# Mutating a minibinder against a Psychroflexus DUF4168 protein

The target is a DUF4168 domain-containing protein from Psychroflexus.

Its sequence is: MKKLFALVFAIALSSTSVFAQEQKISDKKFDMFVEVFQTIQQENNKAQMEMAGIIEGEGLTTERFNEIYQAEQNPQQDSDASAEEKKQHAAAMTKLEAKNKELQGMMEAKIKEKGLTMEDYQQIYQKVQTDPEMQQKLMARLQGQ

We start from this 63-residue minibinder: SSPREEAAQTLLQRLLIMEMGMQMLEEEARERGEEDDPEVRRRLVIYEFQLPRIIKQIEKILS

Backbone model:
């Protein structure tokens, strides 16, 4: 539903200045944004499969990994992880962090290639939040349309 | 634009894509009665791992 875009919009505007005004974006800039979006979506889908494989390669199911991960995020929750499971989780975390860093750098390079400014992205995020037609276009791209 | 701005915009794009992808996965699974399918759950774990970390990285850039 529409709550998803509200979170992204709030984060994007949390550092905005007093100059924030709604402006009409060009079709060309929106098309460039969509091309970047689609590229990042493809890389994200690939990375998700690779990350699940990293966890399992260390000897944990993804469900067990998540249980241990969530326990470590909540200081009021005791972990029932064995010493071996903690070792497996730490090894997986190291590889996952390295993969995230690699993914971030590659995506940063692709975004830089398109030449959109920070202001362009903020205007597009705002438009996506307020225009159901643009929301449907993005959802269609995630579905491969 | 600066390297910090480029990192922030990349994280926002990733966040949008991942939130949309997770919501679509959950809705599709619910419609097909596949919420307990092991592959659906396997993919959800990756979303549950990545989303909070991306949000924390954005917060760090803004601080």
């Amino acid at each position: 539903m529409k709550k998803l875009f509200a979170l992204v919009f709030a984060i994007a505007l949390s550092s905005t200045s007093v100059f924030a005004q709604e402006q009409k974006i060009s079709d060309k800039k929106f098309d460039m944004f969509v091309e970047v979006f689609q590229t990042i979506q493809q890389e994200n889908n690939k990375a998700q499969m690779e990350m699940a494989g990293i966890i399992e390669g260390e000897g944990l199911t993804t469900e067990r990994f998540n249980e241990i991960y969530q326990a470590e995020q909540n200081p009021q929750q005791d972990s029932d992880a064995s010493a071996e499971e903690k070792k497996q989780h730490a090894a997986a975390m190291t590889k996952l962090e390295a993969k995230n860093k690699e993914l971030q750098g590659m995506m940063e390079a692709k975004i830089k290639e398109k030449g959109l400014t920070m202001e362009d992205y903020q205007q597009i995020y705002q438009k996506v939040q307020t225009d159901p037609e643009m929301q449907q276009k993005l959802m269609a791209r995630l579905q491969g349309q | 634009s600066s390297p910090r701005e480029e990192a922030a915009q990349t994280l926002l794009q990733r966040l949008l894509i991942m939130e949309m992808g997770m919501q679509m996965l959950e809705e599709e699974a619910r419609e097909r009665g596949e919420e307990d399918d092991p592959e659906v759950r396997r993919r959800l774990v990756i979303y549950e791992f990545q989303l909070p970390r991306i949000i924390k990285q954005i917060e760090k850039i803004l601080s």

Every structure and every effect here is a computed prediction, and none has been confirmed by experiment.

1. With Q13I/F49W, the binder is expected to bind far more tightly than the starting design. On helix 1, Q13 lies against the target's F33, I40 and I111, while isoleucine keeps I111 and trades the others for Y121 and Y125. On helix 2, F49 sits among the target's F65, Y69, M93 and L96, and tryptophan extends that reach to E97 and N100. Removing a polar group from greasy surroundings and enlarging a ring could both help, so we cannot divide the credit. This variant becomes the current lead.

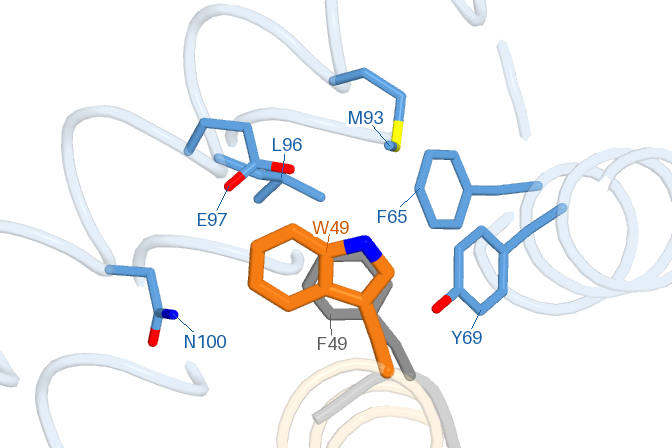
F49W among target residues F65, Y69, M93, L96, E97 and N100, with the old side chain gray, the new one orange and the target's residues blue. In every panel, a dashed line is a polar contact in that particular model; the text counts only contacts that most of the models share.

2. Compared with the current lead, the binder carrying Q9I/R14M shows a predicted gain in affinity. On helix 1, I9 stays against the target's M118 and replaces a hydrogen bond to Q122 with simple packing. M14 gives up arginine's salt bridge to the target's E108 and its contact with I111, but still lies along Q104, M107 and E108. This stretch seems to suit nonpolar side chains, though neither mutation is tested alone. We carry both forward into the current lead.

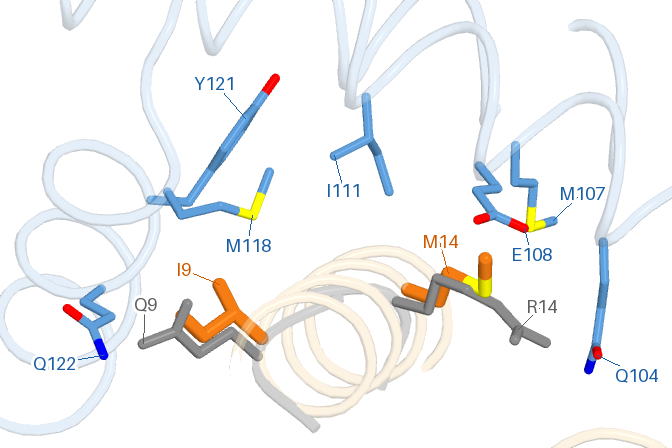
Q9I and R14M with target residues Q104, M107, E108, M118 and Q122.

3. The L16F/R42A variant is predicted to leave the binder about as able to bind the target. On helix 1, F16 keeps leucine's contacts with the target's Y125 and V128 and adds F33, F37 and L138, but the binder's I13 loses F33 and its M20 loses L138. On helix 2, A42 drops a salt bridge to the target's E56. Gains and losses may cancel, and the current lead stays.

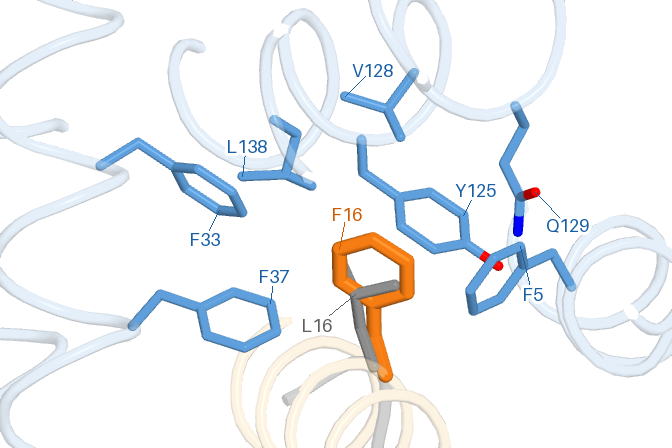
L16F with target residues F33, F37, Y125, V128 and L138.

4. In the modelled complex, I9H/E19R is roughly affinity-neutral. Both mutations sit on helix 1. H9 holds on to the target's M118 but lets go of Q122, and R19 has no lasting partner where glutamate grazes the target's F5. The binder also shifts its position, which makes the individual effects hard to read. We keep neither mutation.

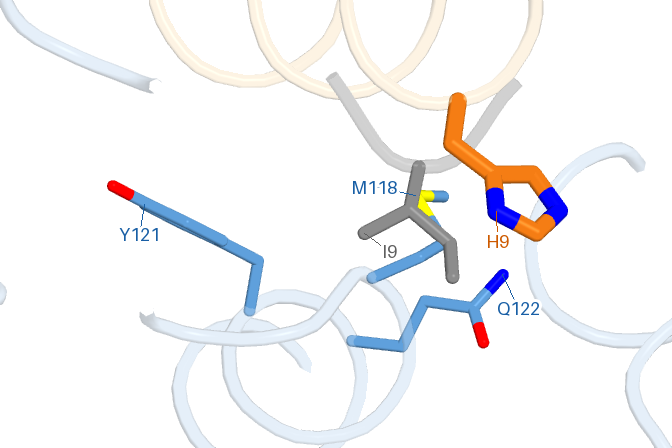
I9H beside target residues M118, Y121 and Q122.

5. For I17L/R53Y, predicted binding is lower. On helix 1, L17 retains the target's F37 and I40 and also meets Q41 and N44. On helix 2, R53 forms a salt bridge with the target's E97, whereas tyrosine rests against N100. Losing that charge pair is a plausible cost, although leucine's different branching could also be responsible. Touching more of the target does not ensure improvement, and the current lead stands.

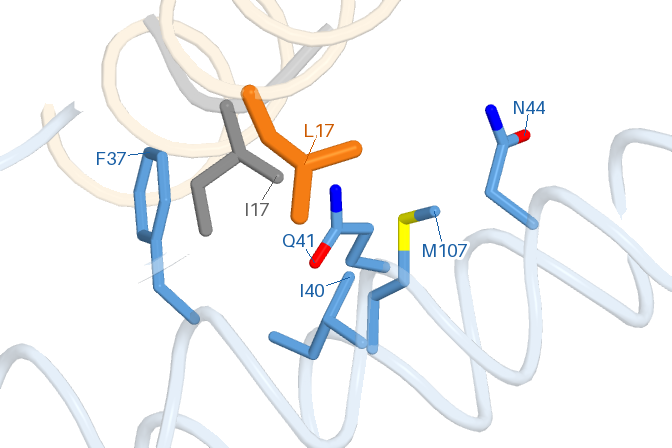
I17L with target residues F37, I40, Q41 and N44.

6. With E28L/R43H, the binder is expected to bind about as tightly as the current lead. Position 28, on helix 1, has no persistent contact in either form. On helix 2, histidine reproduces arginine's hydrogen bonds to the target's N45 and Q48. Little changes at the interface, and we set the variant aside.

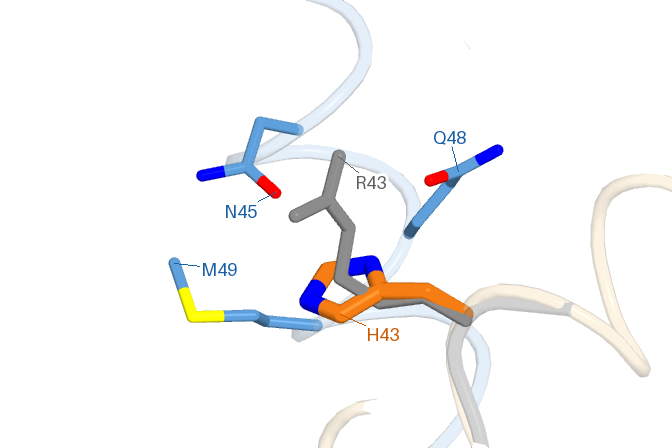
R43H beside target residues N45, Q48 and M49.

7. Against the current lead, the binder carrying L12F/Q50N shows a large loss of predicted affinity. On helix 1, F12 keeps the target's Y125 and adds I11. On helix 2, Q50 hydrogen-bonds to the target's N44 and Q48, while asparagine bonds to N100 instead. Asparagine offers the same amide on a chain one carbon shorter, so lost reach is a plausible cause, although this pair alone cannot establish it. We discard both mutations.

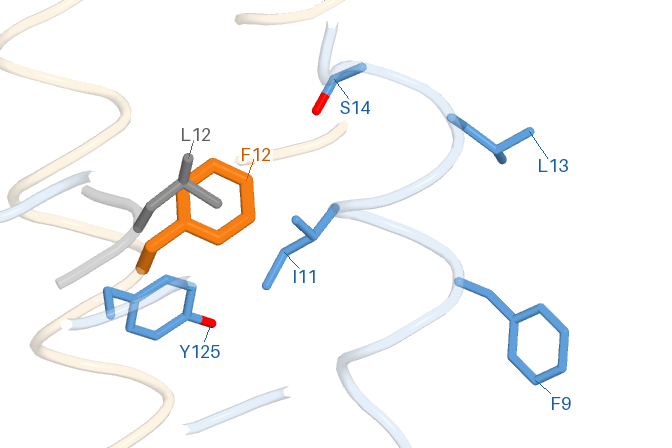
L12F with target residues F9, I11, L13 and Y125.

8. The I46S/E59F variant is predicted to leave the binder less able to bind. Both sites are on helix 2. I46 lies against the target's Q48 and M51, and serine keeps only Q48. F59 just brushes the target's L7, where glutamate has no regular partner. A polar hydroxyl may be poorly suited to the space near M51, or a largely unengaged phenylalanine may be unfavorable. The current lead is unchanged.

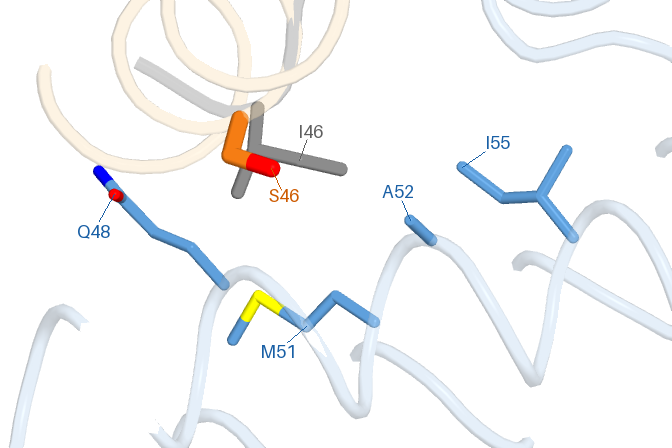
I46S with target residues Q48, M51, A52 and I55.

9. For the computed complex, E39M/P52A is essentially affinity-neutral. On helix 2, M39 turns a glancing contact with the target's M49 into a fuller one, and position 52 skims the target's Y69 as either proline or alanine. Losses elsewhere, including the contact between binder T10 and target I111, may offset any benefit. Neither mutation goes forward.

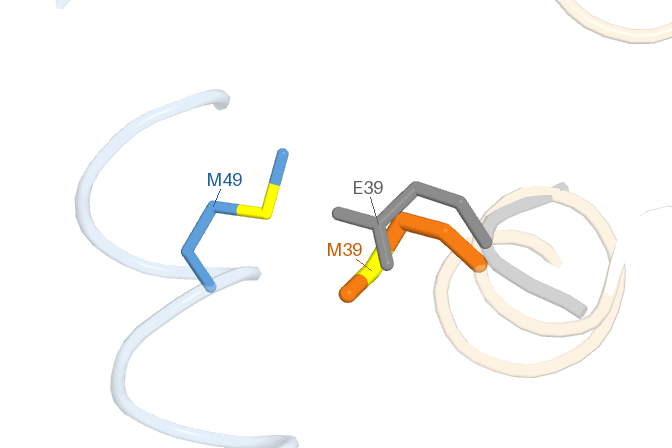
E39M beside target residue M49.

10. For M20L/L62V, predicted binding holds about steady. On helix 1, L20 keeps the target's F37 but loses L138. At the end of helix 2, L62 rests on the target's F9, while valine only grazes I11. The lost contacts appear dispensable, but shortening these side chains brings no advantage, so we keep the current lead.

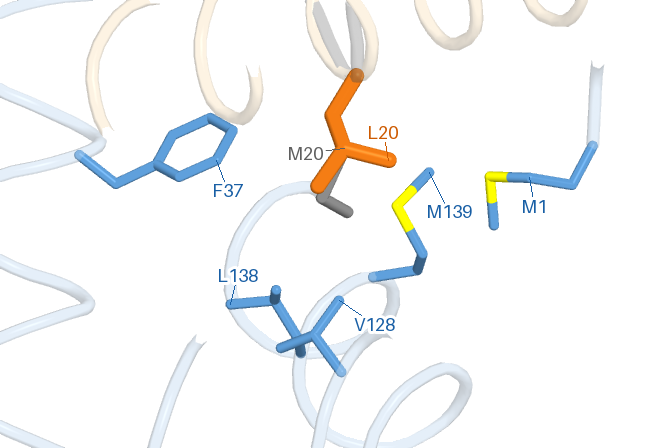
M20L with target residues F37, V128, L138 and M139.

11. With K56E/E59D, the binder is expected to bind about as tightly as before. K56 has only a faint contact with the target's Q73, which glutamate loses, and position 59 stays unengaged. These helix 2 sites probably lie too far out for charge or length to matter much. The current lead remains.

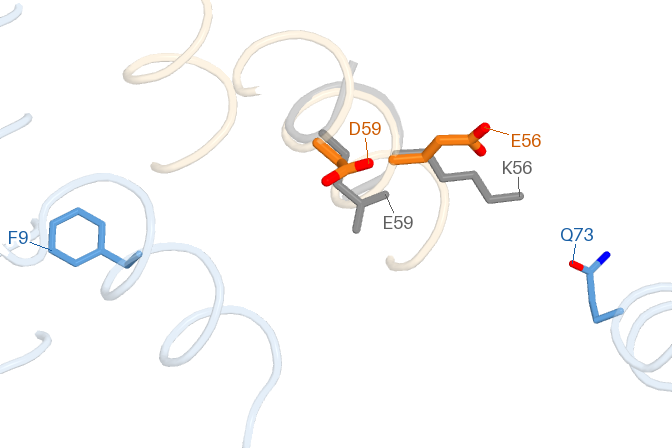
K56E and E59D with target residues F9 and Q73.

12. Relative to the current lead, the binder carrying L12F/I46A shows little change in predicted affinity, and we do not adopt it. F12 meets the target's Y125, as leucine does. A46 keeps the target's Q48 and loses M51, which the binder's Q50 now touches. Since L12F is tolerated here, Q50N becomes the likelier culprit in variant 7. And since alanine is tolerated at 46, lost bulk alone seems unable to explain variant 8.

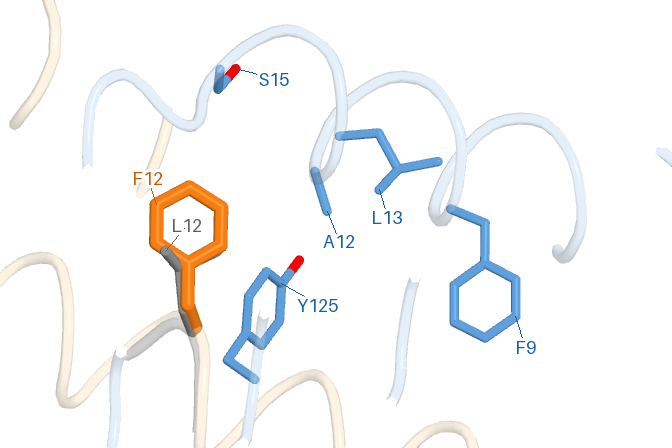
L12F with target residues F9, A12, L13 and Y125.

13. The M24I/R43L variant is predicted to leave the binder's hold on the target much the same. On helix 1, I24 retains the target's M139 and L142 and adds Q143. L43 leans on the target's Q48 but cannot make arginine's hydrogen bonds to N45 and Q48. Those bonds therefore look optional, unless M24I compensates for them. We stay with the current lead.

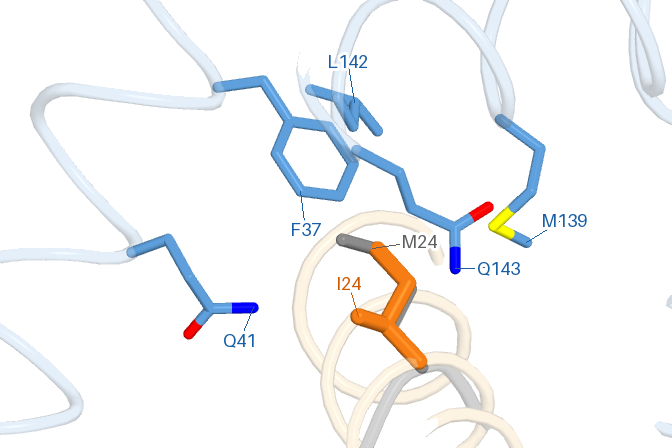
M24I with target residues M139, L142 and Q143.

14. In the modelled complex, E6H/Y47M is a strongly affinity-reducing change. On helix 1, position 6 moves from the target's M118 to K112. On helix 2, methionine touches the target's Q48 just as tyrosine does. Elsewhere, the binder's M14 loses target Q104, and its M18 loses target N44 and M107. Helix 1 may be less well seated, but the contacts do not explain so large a drop or identify the mutation behind it. We leave both out.

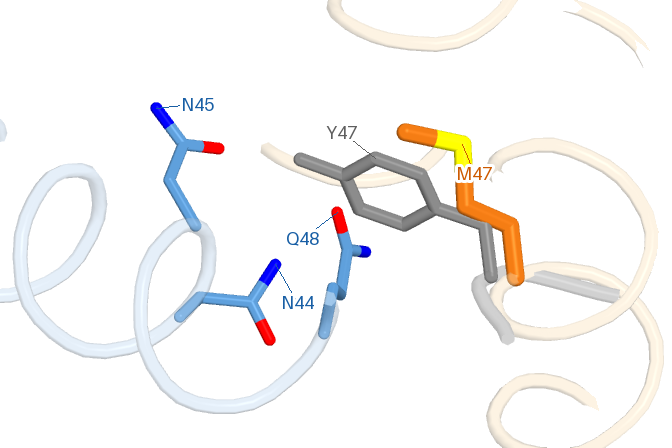
Y47M beside target residues N44, N45 and Q48.

15. For R42K/I55K, computed binding is about level. On helix 2, K42 preserves arginine's salt bridge to the target's E56 and its contacts with A52 and T62. Binder position 55 has no consistent partner in either form. A conservative swap alongside a change outside the interface fits this result, and the current lead stays.

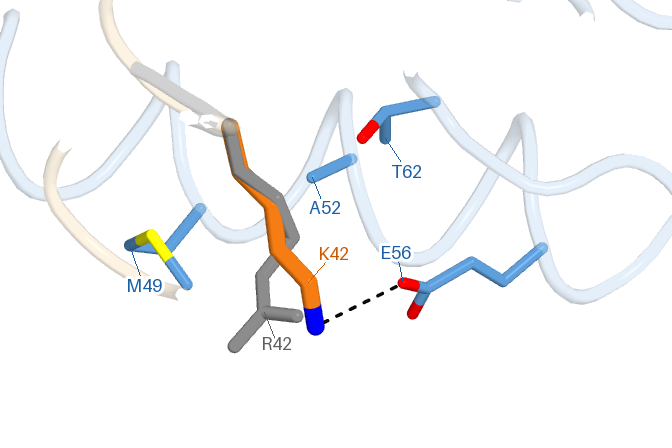
R42K with target residues A52, E56 and T62.

16. With I46L/Q50N, the binder is expected to bind far less tightly. L46 keeps the target's Q48 and exchanges M51 for A52. N50 again loses the hydrogen bonds to the target's N44 and Q48, and now only skims M51 and N100. Q50N has accompanied a large predicted loss with two different partners, which suggests that glutamine's reach matters, though leucine could contribute here. Neither mutation is kept.

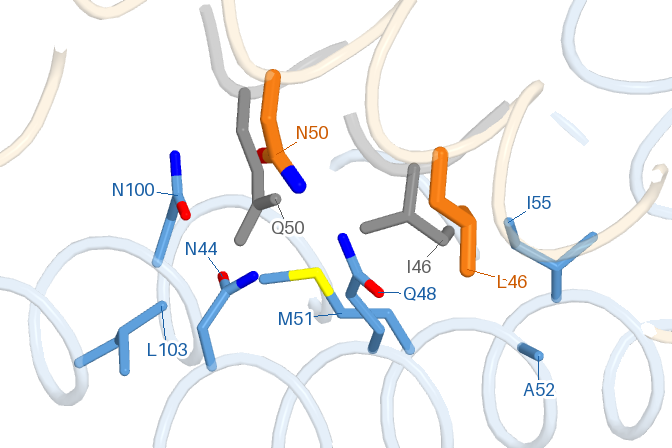
I46L and Q50N with target residues N44, Q48, M51, A52 and N100.

17. Compared with the current lead, the binder carrying R42Y/I46M shows no real change in predicted affinity. Y42 gives up the salt bridge to the target's E56, but hydrogen-bonds to the backbone of Q48 and A52 and reaches the target's I55. M46 keeps target Q48 and swaps M51 for F65. This part of helix 2 apparently has more than one workable arrangement. We retain the current lead.

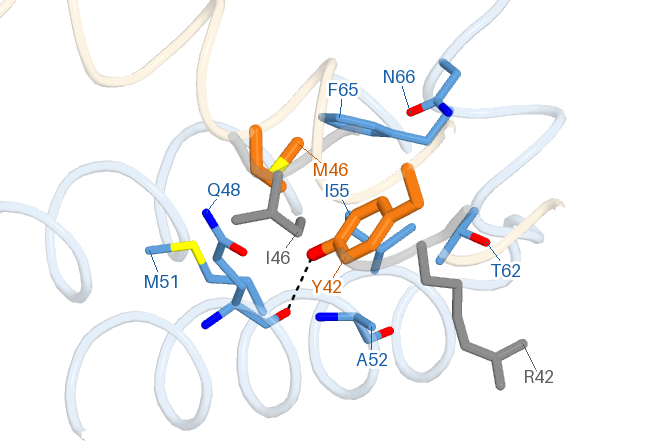
R42Y and I46M with target residues Q48, A52, I55, T62 and F65.

18. The E28Q/P52A variant is predicted to leave the binder about equally able to bind. Position 28 remains free of stable contacts, and A52, like proline, only brushes the target's Y69. Some contacts shift elsewhere, but both sites again look tolerant, presumably because they engage the target so little. We take neither mutation forward.

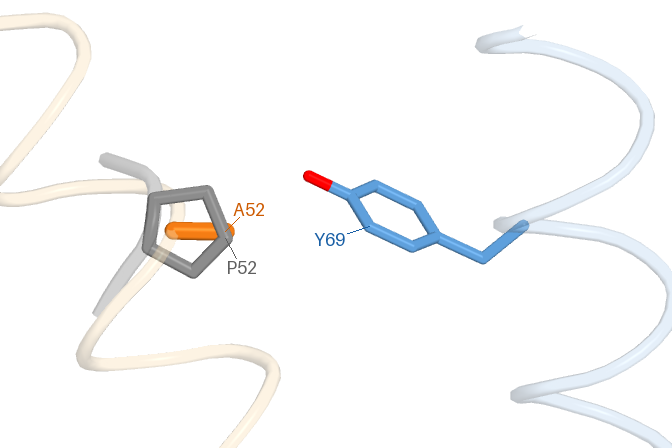
P52A beside target residue Y69.

19. For the predicted complex, Q23H/I54V is close to affinity-neutral. On helix 1, H23 finds the target's L4, where glutamine has no lasting contact. On helix 2, position 54 grazes the target's Q104 either way. The binder's M18 also loses target N44. These changes seem minor or offsetting, and the current lead stands.

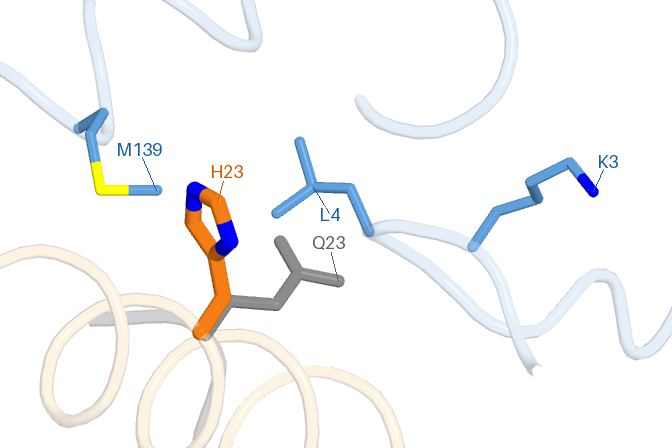
Q23H with target residues K3, L4 and M139.

The best design overall is variant 2, which carries Q9I/Q13I/R14M/F49W. It is predicted to bind far more tightly than the starting design, and its interface is modelled with confidence.

Its sequence is: SSPREEAAITLLIMLLIMEMGMQMLEEEARERGEEDDPEVRRRLVIYEWQLPRIIKQIEKILS

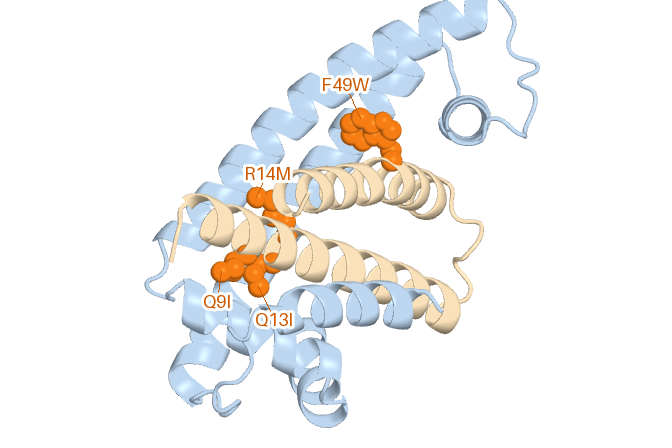
The whole final complex, with the target pale blue, the binder pale orange and the side chains changed by Q9I/Q13I/R14M/F49W as orange spheres.

So what does this target want from a binder? On helix 1, the predictions favor a continuous nonpolar face. The binder's I9 covers target M118 and Q122, its I13 sits among target F33, I111, Y121 and Y125, and its M14 lies along target Q104, M107 and E108. The binder's L16, I17, M20 and M24 continue that face across target V128, F37, L138 and L142.

On helix 2, they favor a large aromatic at 49, with tryptophan against target F65, Y69, M93 and L96, and a glutamine at 50, long enough to hydrogen-bond to target N44 and Q48. The improving mutations arrive in pairs, so their individual shares remain unknown.

The predictions argue most consistently against shortening Q50 to asparagine. They also disfavor E6H/Y47M strongly, and I17L/R53Y and I46S/E59F plainly. The cautious choice is therefore to keep the binder's E6, I17 and Y47, its R53 paired with target E97, a nonpolar residue at 46 and a polar one at 59. Binder positions 28, 42, 43 and 52 accept the substitutions tried, and extra contacts at the margins bring no predicted gain in these variants.